Target, a Rap1a immunity protein domain-containing protein from Novosphingobium: MIVPVLAAALALTGLPKADEDDLRCLAYLSVATGKVQGDQRRKAEAGALYYLGRIESRSPQLDIGAQLEAILHAPGYGPETYQEDKARCHIQMDPLAARFEQWRGRYEGGK

Starting binder, a nanobody (VHH): ELQLVESGGGLVQAGGSLTVSCAASGFTYDHGIMHWSRQAPGKERELVATIVGDRLIEYADTVKGRFTISRDNAKNTLYLQMNSLKPEDTAMYYCARVRDPAFAYFYWGQGTQVTVSG

A model of the two together, with the target as the first chain:
Amino acid sequence: MIVPVLAAALALTGLPKADEDDLRCLAYLSVATGKVQGDQRRKAEAGALYYLGRIESRSPQLDIGAQLEAILHAPGYGPETYQEDKARCHIQMDPLAARFEQWRGRYEGGK
Amino acid sequence: ELQLVESGGGLVQAGGSLTVSCAASGFTYDHGIMHWSRQAPGKERELVATIVGDRLIEYADTVKGRFTISRDNAKNTLYLQMNSLKPEDTAMYYCARVRDPAFAYFYWGQGTQVTVSG
Repeated sequence: MIVPVLAAALALTGLPKADEDDLRCLAYLSVATGKVQGDQRRKAEAGALYYLGRIESRSPQLDIGAQLEAILHAPGYGPETYQEDKARCHIQMDPLAARFEQWRGRYEGGK
Repeated sequence: ELQLVESGGGLVQAGGSLTVSCAASGFTYDHGIMHWSRQAPGKERELVATIVGDRLIEYADTVKGRFTISRDNAKNTLYLQMNSLKPEDTAMYYCARVRDPAFAYFYWGQGTQVTVSG
């Protein structure tokens, strides 16, 4: 039985959905870092680096700067898009932040 | 080299209006996240207004309904129209531009002074 290679060929065309989703989170966080200070700014910057790392690991030749400019300047980009991206990205980021805080608590409470 | 030059500041009576401008130069057109901030003596810099693209515009609560941010891409210029000015609006006003959206690096101008008497 011969398995088609169509899935592999599709992976070589266009921007993967995972990259598109992560780019939109990076766009959201780029806007957010300009609007917050102190701890909230540091958290937004950490989130931006997290998504940058994910994209570069998966797609090292992607021009992330150009993609971000295209997203931010698109006619459809606005308050609705920003809030949708914020909500989706925090579903992913908030558990990571909670895990890090739990790890810090055990470390500080340990020996 | 990106340069931002604010202008249009001055002395204005309470209740009055003023528009400040921010001209960008030293590069080909490149629009990132842009905003106006202000700093009164002895206080921290405060975000006033943000513009991203054509449709994402946000204001600090203290200026909503009184201030309007806009840009003119043909002139590479950012504007802040300030109406119903109060003595509390007295500050040095800075424009800022994100150079690299992925890392949120900012360029700031030298500022333009707005003084509201009354």

The site is mostly helical. It includes the target's nonpolar Val31, Leu49, Leu52, Leu68 and Leu72, its charged Lys35, Arg41 and Glu80, and its loop from Pro75 to Gly78. At the start, the binder's CDR1 lies against target Val31 and Leu72, CDR2 reaches the loop and forms salt bridges with target Lys35 and Glu80, and CDR3 meets target Thr33, Leu49 and Leu68. Numbering is sequential along each chain and follows no antibody scheme.

All structures and binding effects here are computed, so experiments might give different answers.

## Step 1: position 102

Q: What does Ala102→Ile do in the binder's CDR3?

A: The predicted effect is positive, and this variant becomes the running best. Alanine only grazes target Ala48, whereas isoleucine rests against target Leu52, probably filling nonpolar space better. Binder Asp30 also gains a backbone hydrogen bond to target His73.

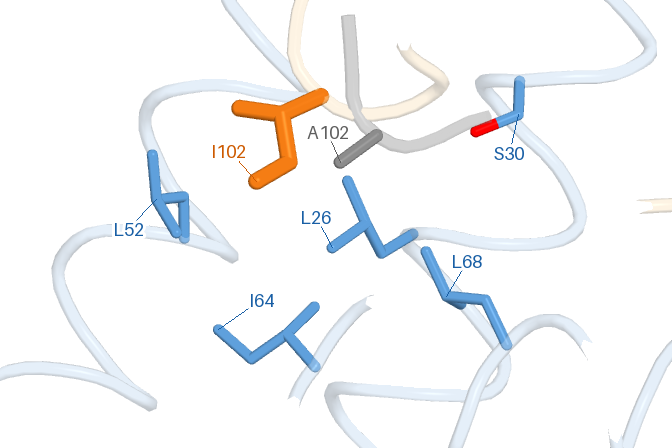
Ala102→Ile, with the old side chain in gray, the new one in orange, and target residues including Leu26, Leu52 and Ile64 in blue. Each close-up shows one of several predicted models, with close polar atoms joined by dashes; the text counts only contacts that most of the models share.

## Step 2: position 32

Q: How does Gly32→Arg in CDR1 fare?

A: Its predicted effect is negative, so glycine stays. Glycine has little contact with target His73, while arginine makes a backbone hydrogen bond to it and a salt bridge with target Glu69. Binder His31 engages that histidine too. These added contacts do not explain the decline.

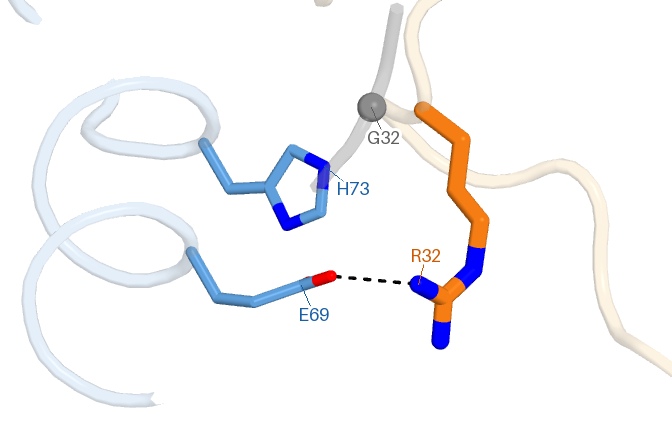
Gly32→Arg beside target Glu69 and His73.

## Step 3: position 52

Q: What follows from Val52→Ile in CDR2?

A: The predicted effect is strongly negative, and valine is kept. Valine sits against target Val31 and Tyr77, but the isoleucine variant cannot be placed reliably on the target. The space may be too snug for even one more carbon.

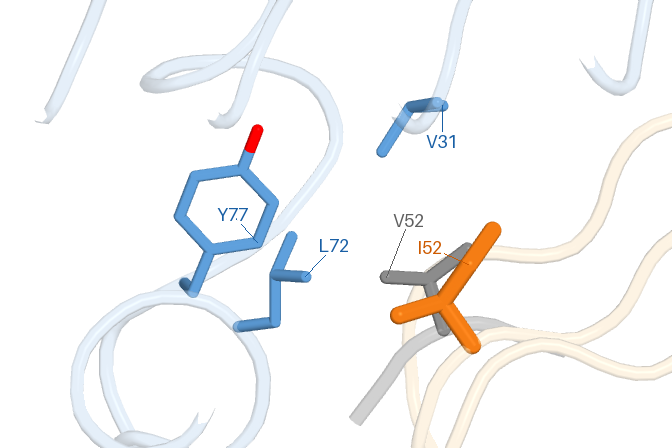
Val52→Ile with target Val31, Leu72 and Tyr77.

## Step 4: position 102

Q: How does Ile102→Met in CDR3 compare with the running best?

A: This mutation has a strongly negative predicted effect and is dropped. Isoleucine meets target Leu52, whereas methionine leaves the binding arrangement uncertain. Both are nonpolar and similar in size, so isoleucine's branched, less flexible shape may be what matters.

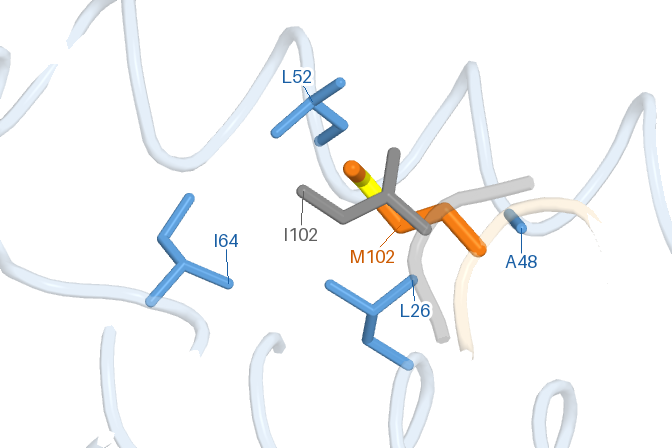
Ile102→Met among target Leu26, Ala48, Leu52 and Ile64.

## Step 5: position 102

Q: What happens with Ile102→Tyr?

A: The predicted effect is strongly negative, so isoleucine remains. Its contact with target Leu52 gives way to a complex too uncertain to interpret. A bulky ring with a polar tip plausibly fits this nonpolar patch poorly.

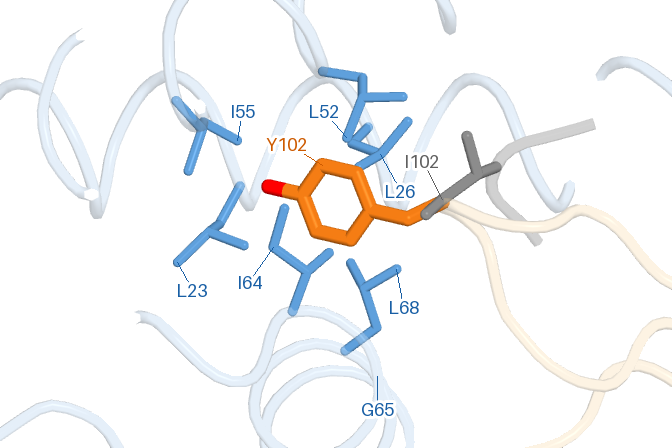
Ile102→Tyr laid onto the earlier design's pose, near target Leu26, Leu52, Ile64 and Leu68.

## Step 6: position 50

Q: What is the result of Thr50→Tyr in CDR2?

A: A positive predicted effect brings Tyr50 into the running best. Threonine makes no lasting contact, while tyrosine lies against target Val31, Gly34 and Lys35 and hydrogen-bonds to the backbone of that valine. The longer side chain appears to bridge a gap, offering both a flat surface and a hydroxyl. Among other shifts, binder Gly32 gains a backbone hydrogen bond to target His73, and binder Ile33 loses touch with target Ser30.

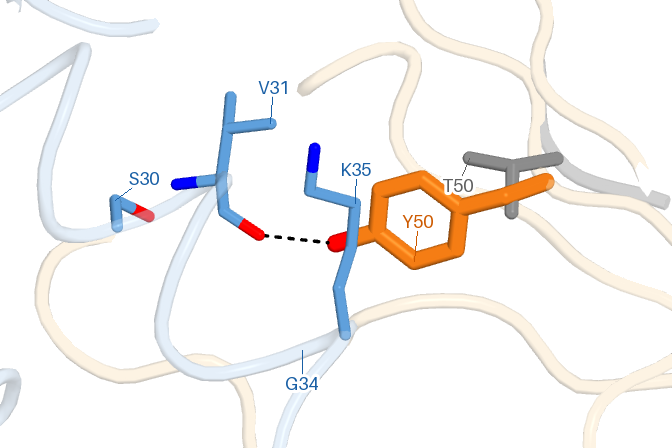
Thr50→Tyr alongside target Ser30, Val31, Gly34 and Lys35.

## Step 7: position 103

Q: How does the design respond to Phe103→Asn in CDR3?

A: The predicted effect is strongly negative, and phenylalanine stays. Its ring leans on target Glu45 and Ala48, while the asparagine variant has no dependable placement. A short polar side chain probably cannot cover the same stretch of helix.

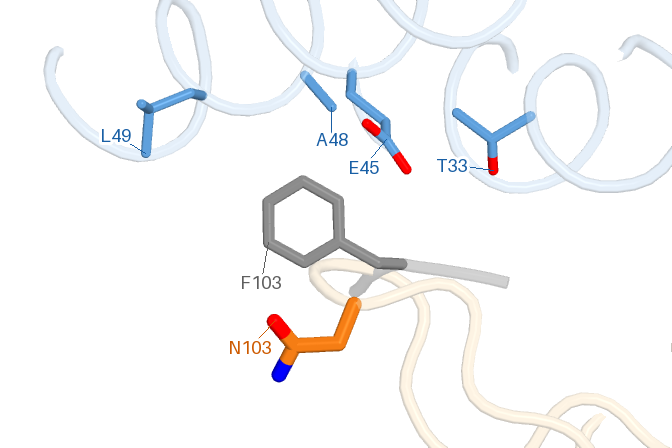
Phe103→Asn laid onto the earlier design's pose, with target Thr33, Glu45, Ala48 and Leu49.

## Step 8: position 104

Q: What comes of Ala104→Trp in CDR3?

A: With a negative predicted effect, the mutation is set aside. Alanine touches target Thr33 and makes backbone hydrogen bonds to target Thr33 and Arg41. Tryptophan spreads over target Thr33, Glu45 and Ala48 and bonds to the backbone of target Ser30 instead. Its bulk may displace the loop, costing more in the original hydrogen bonds than the added surface returns.

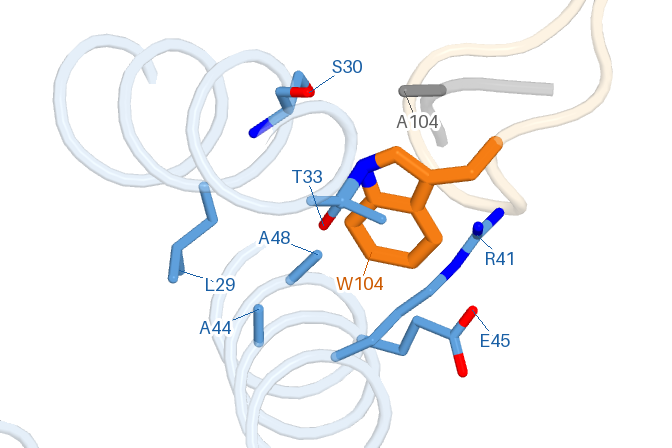
Ala104→Trp near target Ser30, Thr33, Arg41, Glu45 and Ala48.

## Step 9: position 102

Q: Where does Ile102→Ser in CDR3 leave the design?

A: The predicted effect is strongly negative, and the running best is unchanged. Serine gives up isoleucine's contact with target Leu52 and finds no stable partner. Binder Asp30 and Gly32 also lose their hydrogen bonds to target His73. Taken with alanine, methionine and tyrosine, this suggests that the position needs nonpolar bulk of a particular shape.

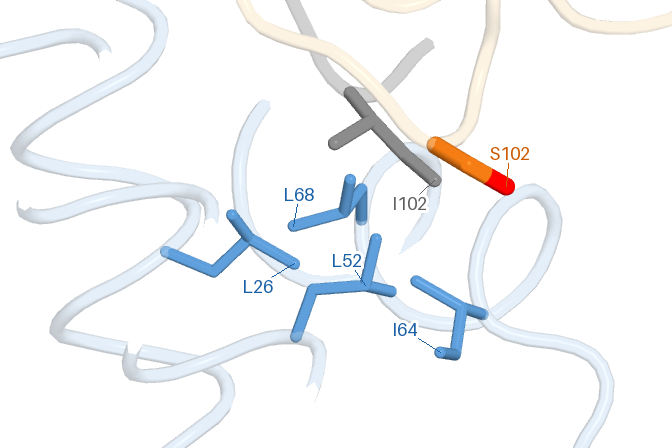
Ile102→Ser among target Leu26, Leu52, Ile64 and Leu68.

## Step 10: position 103

Q: What does Phe103→Met do in CDR3?

A: The predicted effect is roughly neutral, so phenylalanine is retained. In place of the ring's contacts with target Glu45 and Ala48, methionine meets target Leu49 and makes a backbone hydrogen bond to target Arg41. A long nonpolar chain seems able to stand in for the ring.

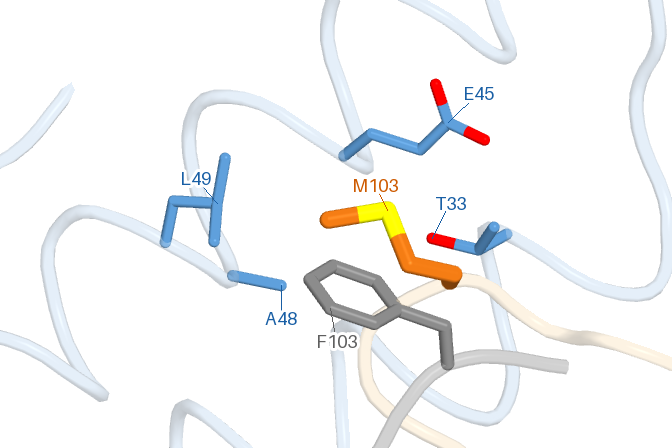
Phe103→Met with target Thr33, Glu45, Ala48 and Leu49.

## Step 11: position 101

Q: How does Pro101→Ile in CDR3 fare?

A: The predicted effect is positive, and Ile101 is carried forward. Proline touches target Gly65, whereas isoleucine nestles against target Leu68 and Leu72. Binder Ile101 and Ile102 both gain backbone hydrogen bonds to target Ser30. Replacing proline frees a backbone NH and relaxes the loop's geometry, so both backbone and side chain may contribute.

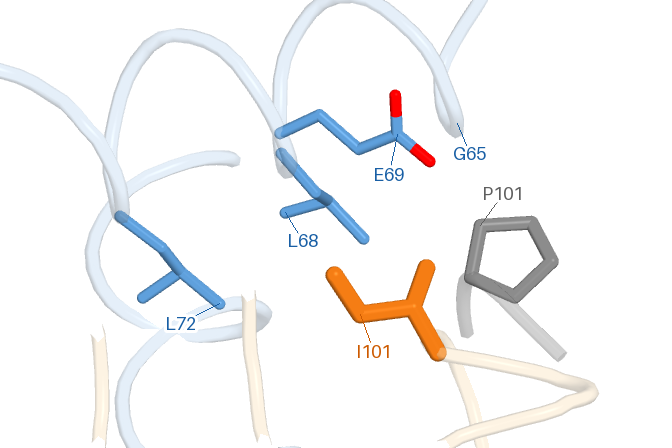
Pro101→Ile beside target Gly65, Leu68, Glu69 and Leu72.

## Step 12: position 103

Q: What follows from Phe103→Ala in CDR3?

A: Its predicted effect is strongly negative, and it is not kept. In the running best, phenylalanine contacts target Glu45 and makes a backbone hydrogen bond to target Arg41. Alanine instead touches target Ser30 and makes a backbone hydrogen bond to target Thr33, while binder Ile101 loses target Leu72. The loop apparently settles differently without a long side chain here.

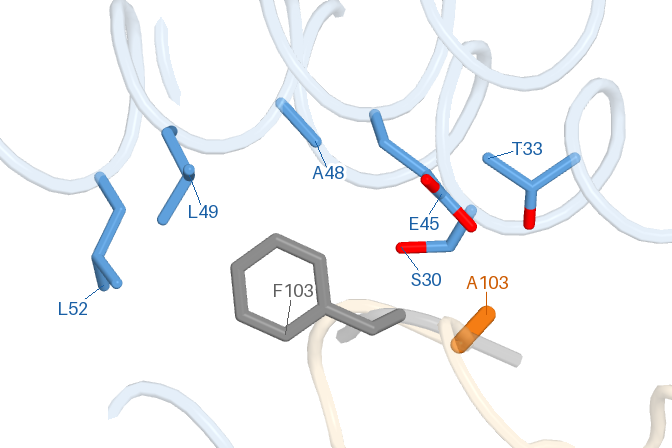
Phe103→Ala near target Ser30, Thr33, Glu45 and Leu49.

## Step 13: position 103

Q: How does Phe103→Arg compare with the running best?

A: The predicted effect is about neutral, leaving phenylalanine in place. Arginine keeps the backbone hydrogen bond to target Arg41 but not the contact with target Glu45, and binder Ile102 loses its bond to target Ser30. Since methionine is also tolerated, length may matter more here than aromatic character.

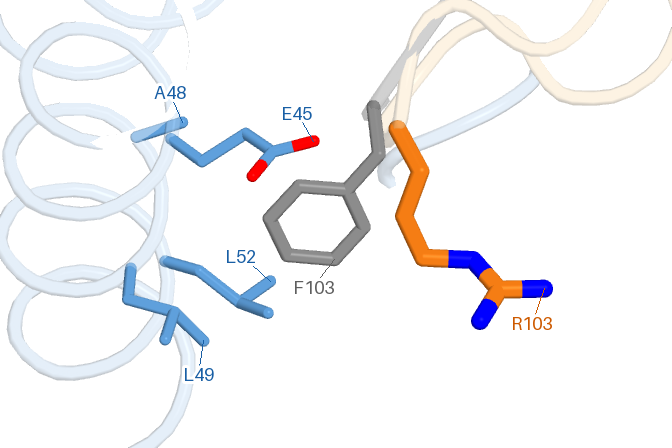
Phe103→Arg with target Glu45, Ala48, Leu49 and Leu52.

## Step 14: position 52

Q: What happens with Val52→Trp in CDR2?

A: A strongly negative predicted effect keeps valine in the running best. Valine fits against target Val31 and Leu72, but no trustworthy complex emerges with tryptophan. As with isoleucine, crowding is the likely cause.

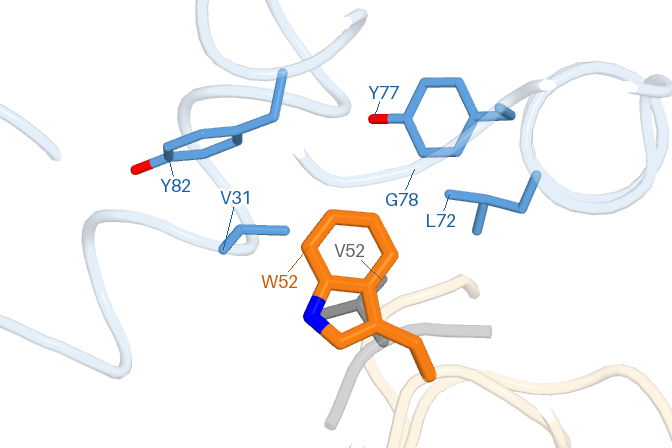
Val52→Trp among target Val31, Leu72, Tyr77 and Tyr82.

## Step 15: position 32

Q: What comes of Gly32→Pro in CDR1?

A: The mutation has a positive predicted effect and joins the running best. Glycine offers a backbone hydrogen bond to target His73, which proline trades for ring contacts with target Leu72 and His73. Binder Val52 also picks up target Tyr77. A compact ring that stiffens the loop may suit this surface better than flexible glycine or long arginine.

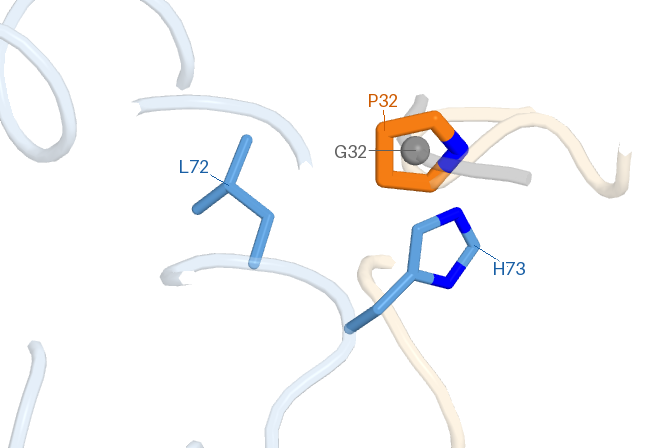
Gly32→Pro beside target Leu72 and His73.

## Step 16: position 103

Q: What is the result of Phe103→Pro in CDR3?

A: The predicted effect is negative, so phenylalanine stays. Proline touches target Thr33 and Glu45, giving up phenylalanine's contact with target Leu49 and its backbone hydrogen bond to target Arg41. Binder Ile102 changes partners, and binder Ala104 loses its packing against target Thr33. Proline's short reach and constrained backbone probably reshape the loop.

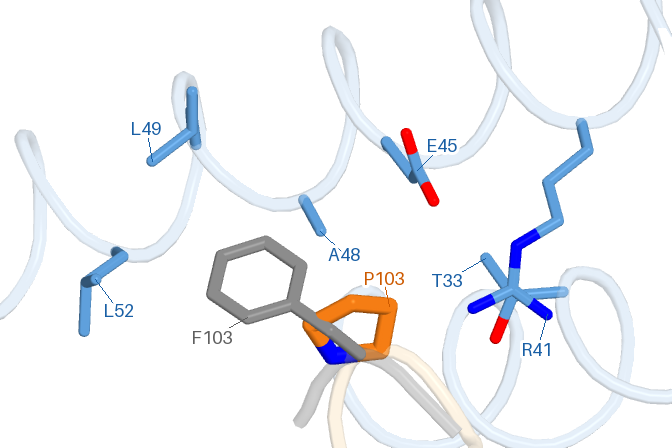
Phe103→Pro near target Thr33, Arg41, Glu45 and Leu49.

## Step 17: position 52

Q: How does the design respond to Val52→Thr in CDR2?

A: Here the predicted effect is negative, and valine remains. Threonine preserves valine's contacts with target Val31 and Leu72 but loses target Tyr77. Its similar shape may explain why it costs less than the larger replacements, although its hydroxyl is likely a poor match for these nonpolar neighbors.

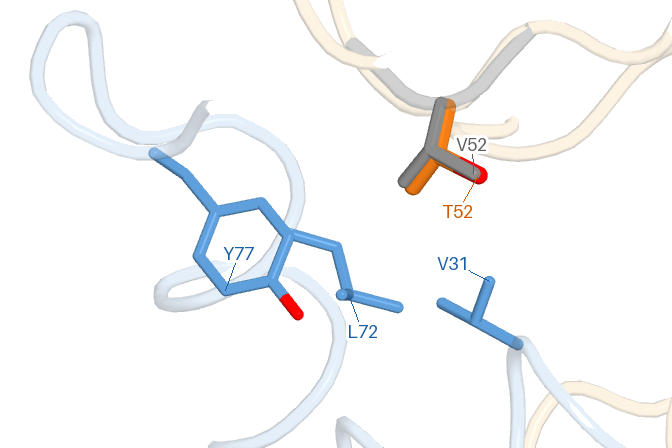
Val52→Thr with target Val31, Leu72 and Tyr77.

## Step 18: position 56

Q: What does Leu56→Val do in CDR2?

A: It has a negative predicted effect and is dropped. Leucine covers target Gly78, Pro79 and Tyr82, while valine only brushes that proline. Binder Ile57 takes over those contacts, but binder Arg55 loses its hydrogen bond to the backbone of target Gly76. The loop seems to shift to make up for the shorter side chain.

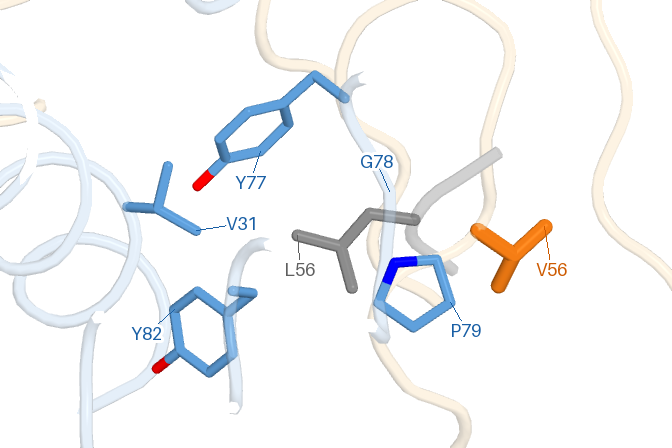
Leu56→Val alongside target Tyr77, Gly78, Pro79 and Tyr82.

## Step 19: position 33

Q: Where does Ile33→Trp in CDR1 leave the design?

A: The predicted effect is negative, so isoleucine is kept. It spans target Val31 and Leu72, whereas tryptophan leaves that leucine and lies over target Ser30, Val31 and Gly34. Binder Tyr50 loses its contact with target Gly34 and its hydrogen bond to target Val31, suggesting that the two rings compete for space.

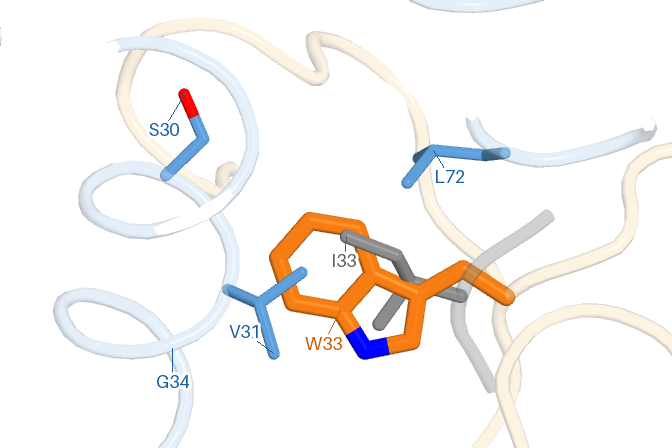
Ile33→Trp with target Ser30, Val31, Gly34 and Leu72.

## The overall best

The best design is the variant from step 15, carrying Gly32→Pro, Thr50→Tyr, Pro101→Ile and Ala102→Ile. Relative to the start, their combined predicted effect is strongly positive, and the interface is modelled with confidence.

Final binder: ELQLVESGGGLVQAGGSLTVSCAASGFTYDHPIMHWSRQAPGKERELVAYIVGDRLIEYADTVKGRFTISRDNAKNTLYLQMNSLKPEDTAMYYCARVRDIIFAYFYWGQGTQVTVSG

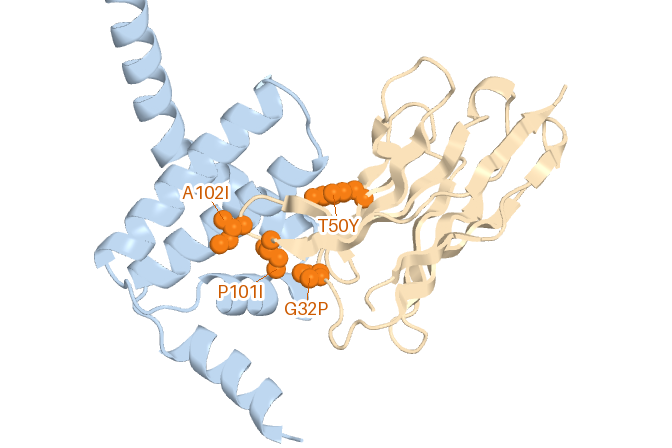
The whole final complex, with the target in pale blue, the binder in pale orange, and side chains that differ from the start as orange spheres.

## What this target wants from a binder

The predictions favor closely fitted nonpolar side chains on the target's helices. In CDR3, isoleucines at binder positions 101 and 102 cover target Ile64, Leu68 and Leu72 and make backbone hydrogen bonds to target Ser30. Binder position 103 does best with a long side chain, whether phenylalanine, methionine or arginine, and position 104 prefers alanine to tryptophan.

Around target Val31 and Leu72, the favored binder residues are a rigid Pro32, a branched Ile33, a small nonpolar Val52, and Tyr50, which reaches the target backbone. Binder Leu56 has the length to cover target Pro79 and Tyr82. Binder Arg55 and Glu58 supply salt bridges to target Glu80 and Lys35, though no mutation tests their worth.

On the binder, the predictions disfavor enlarging Val52 or making it polar, swapping Ile102 for a small, flexible or aromatic residue, shortening positions 56 or 103, and placing arginine at 32 or tryptophan at 33 or 104. Extra contacts alone do not ensure better predicted binding, so each mutation is best judged together with what happens to its neighbors.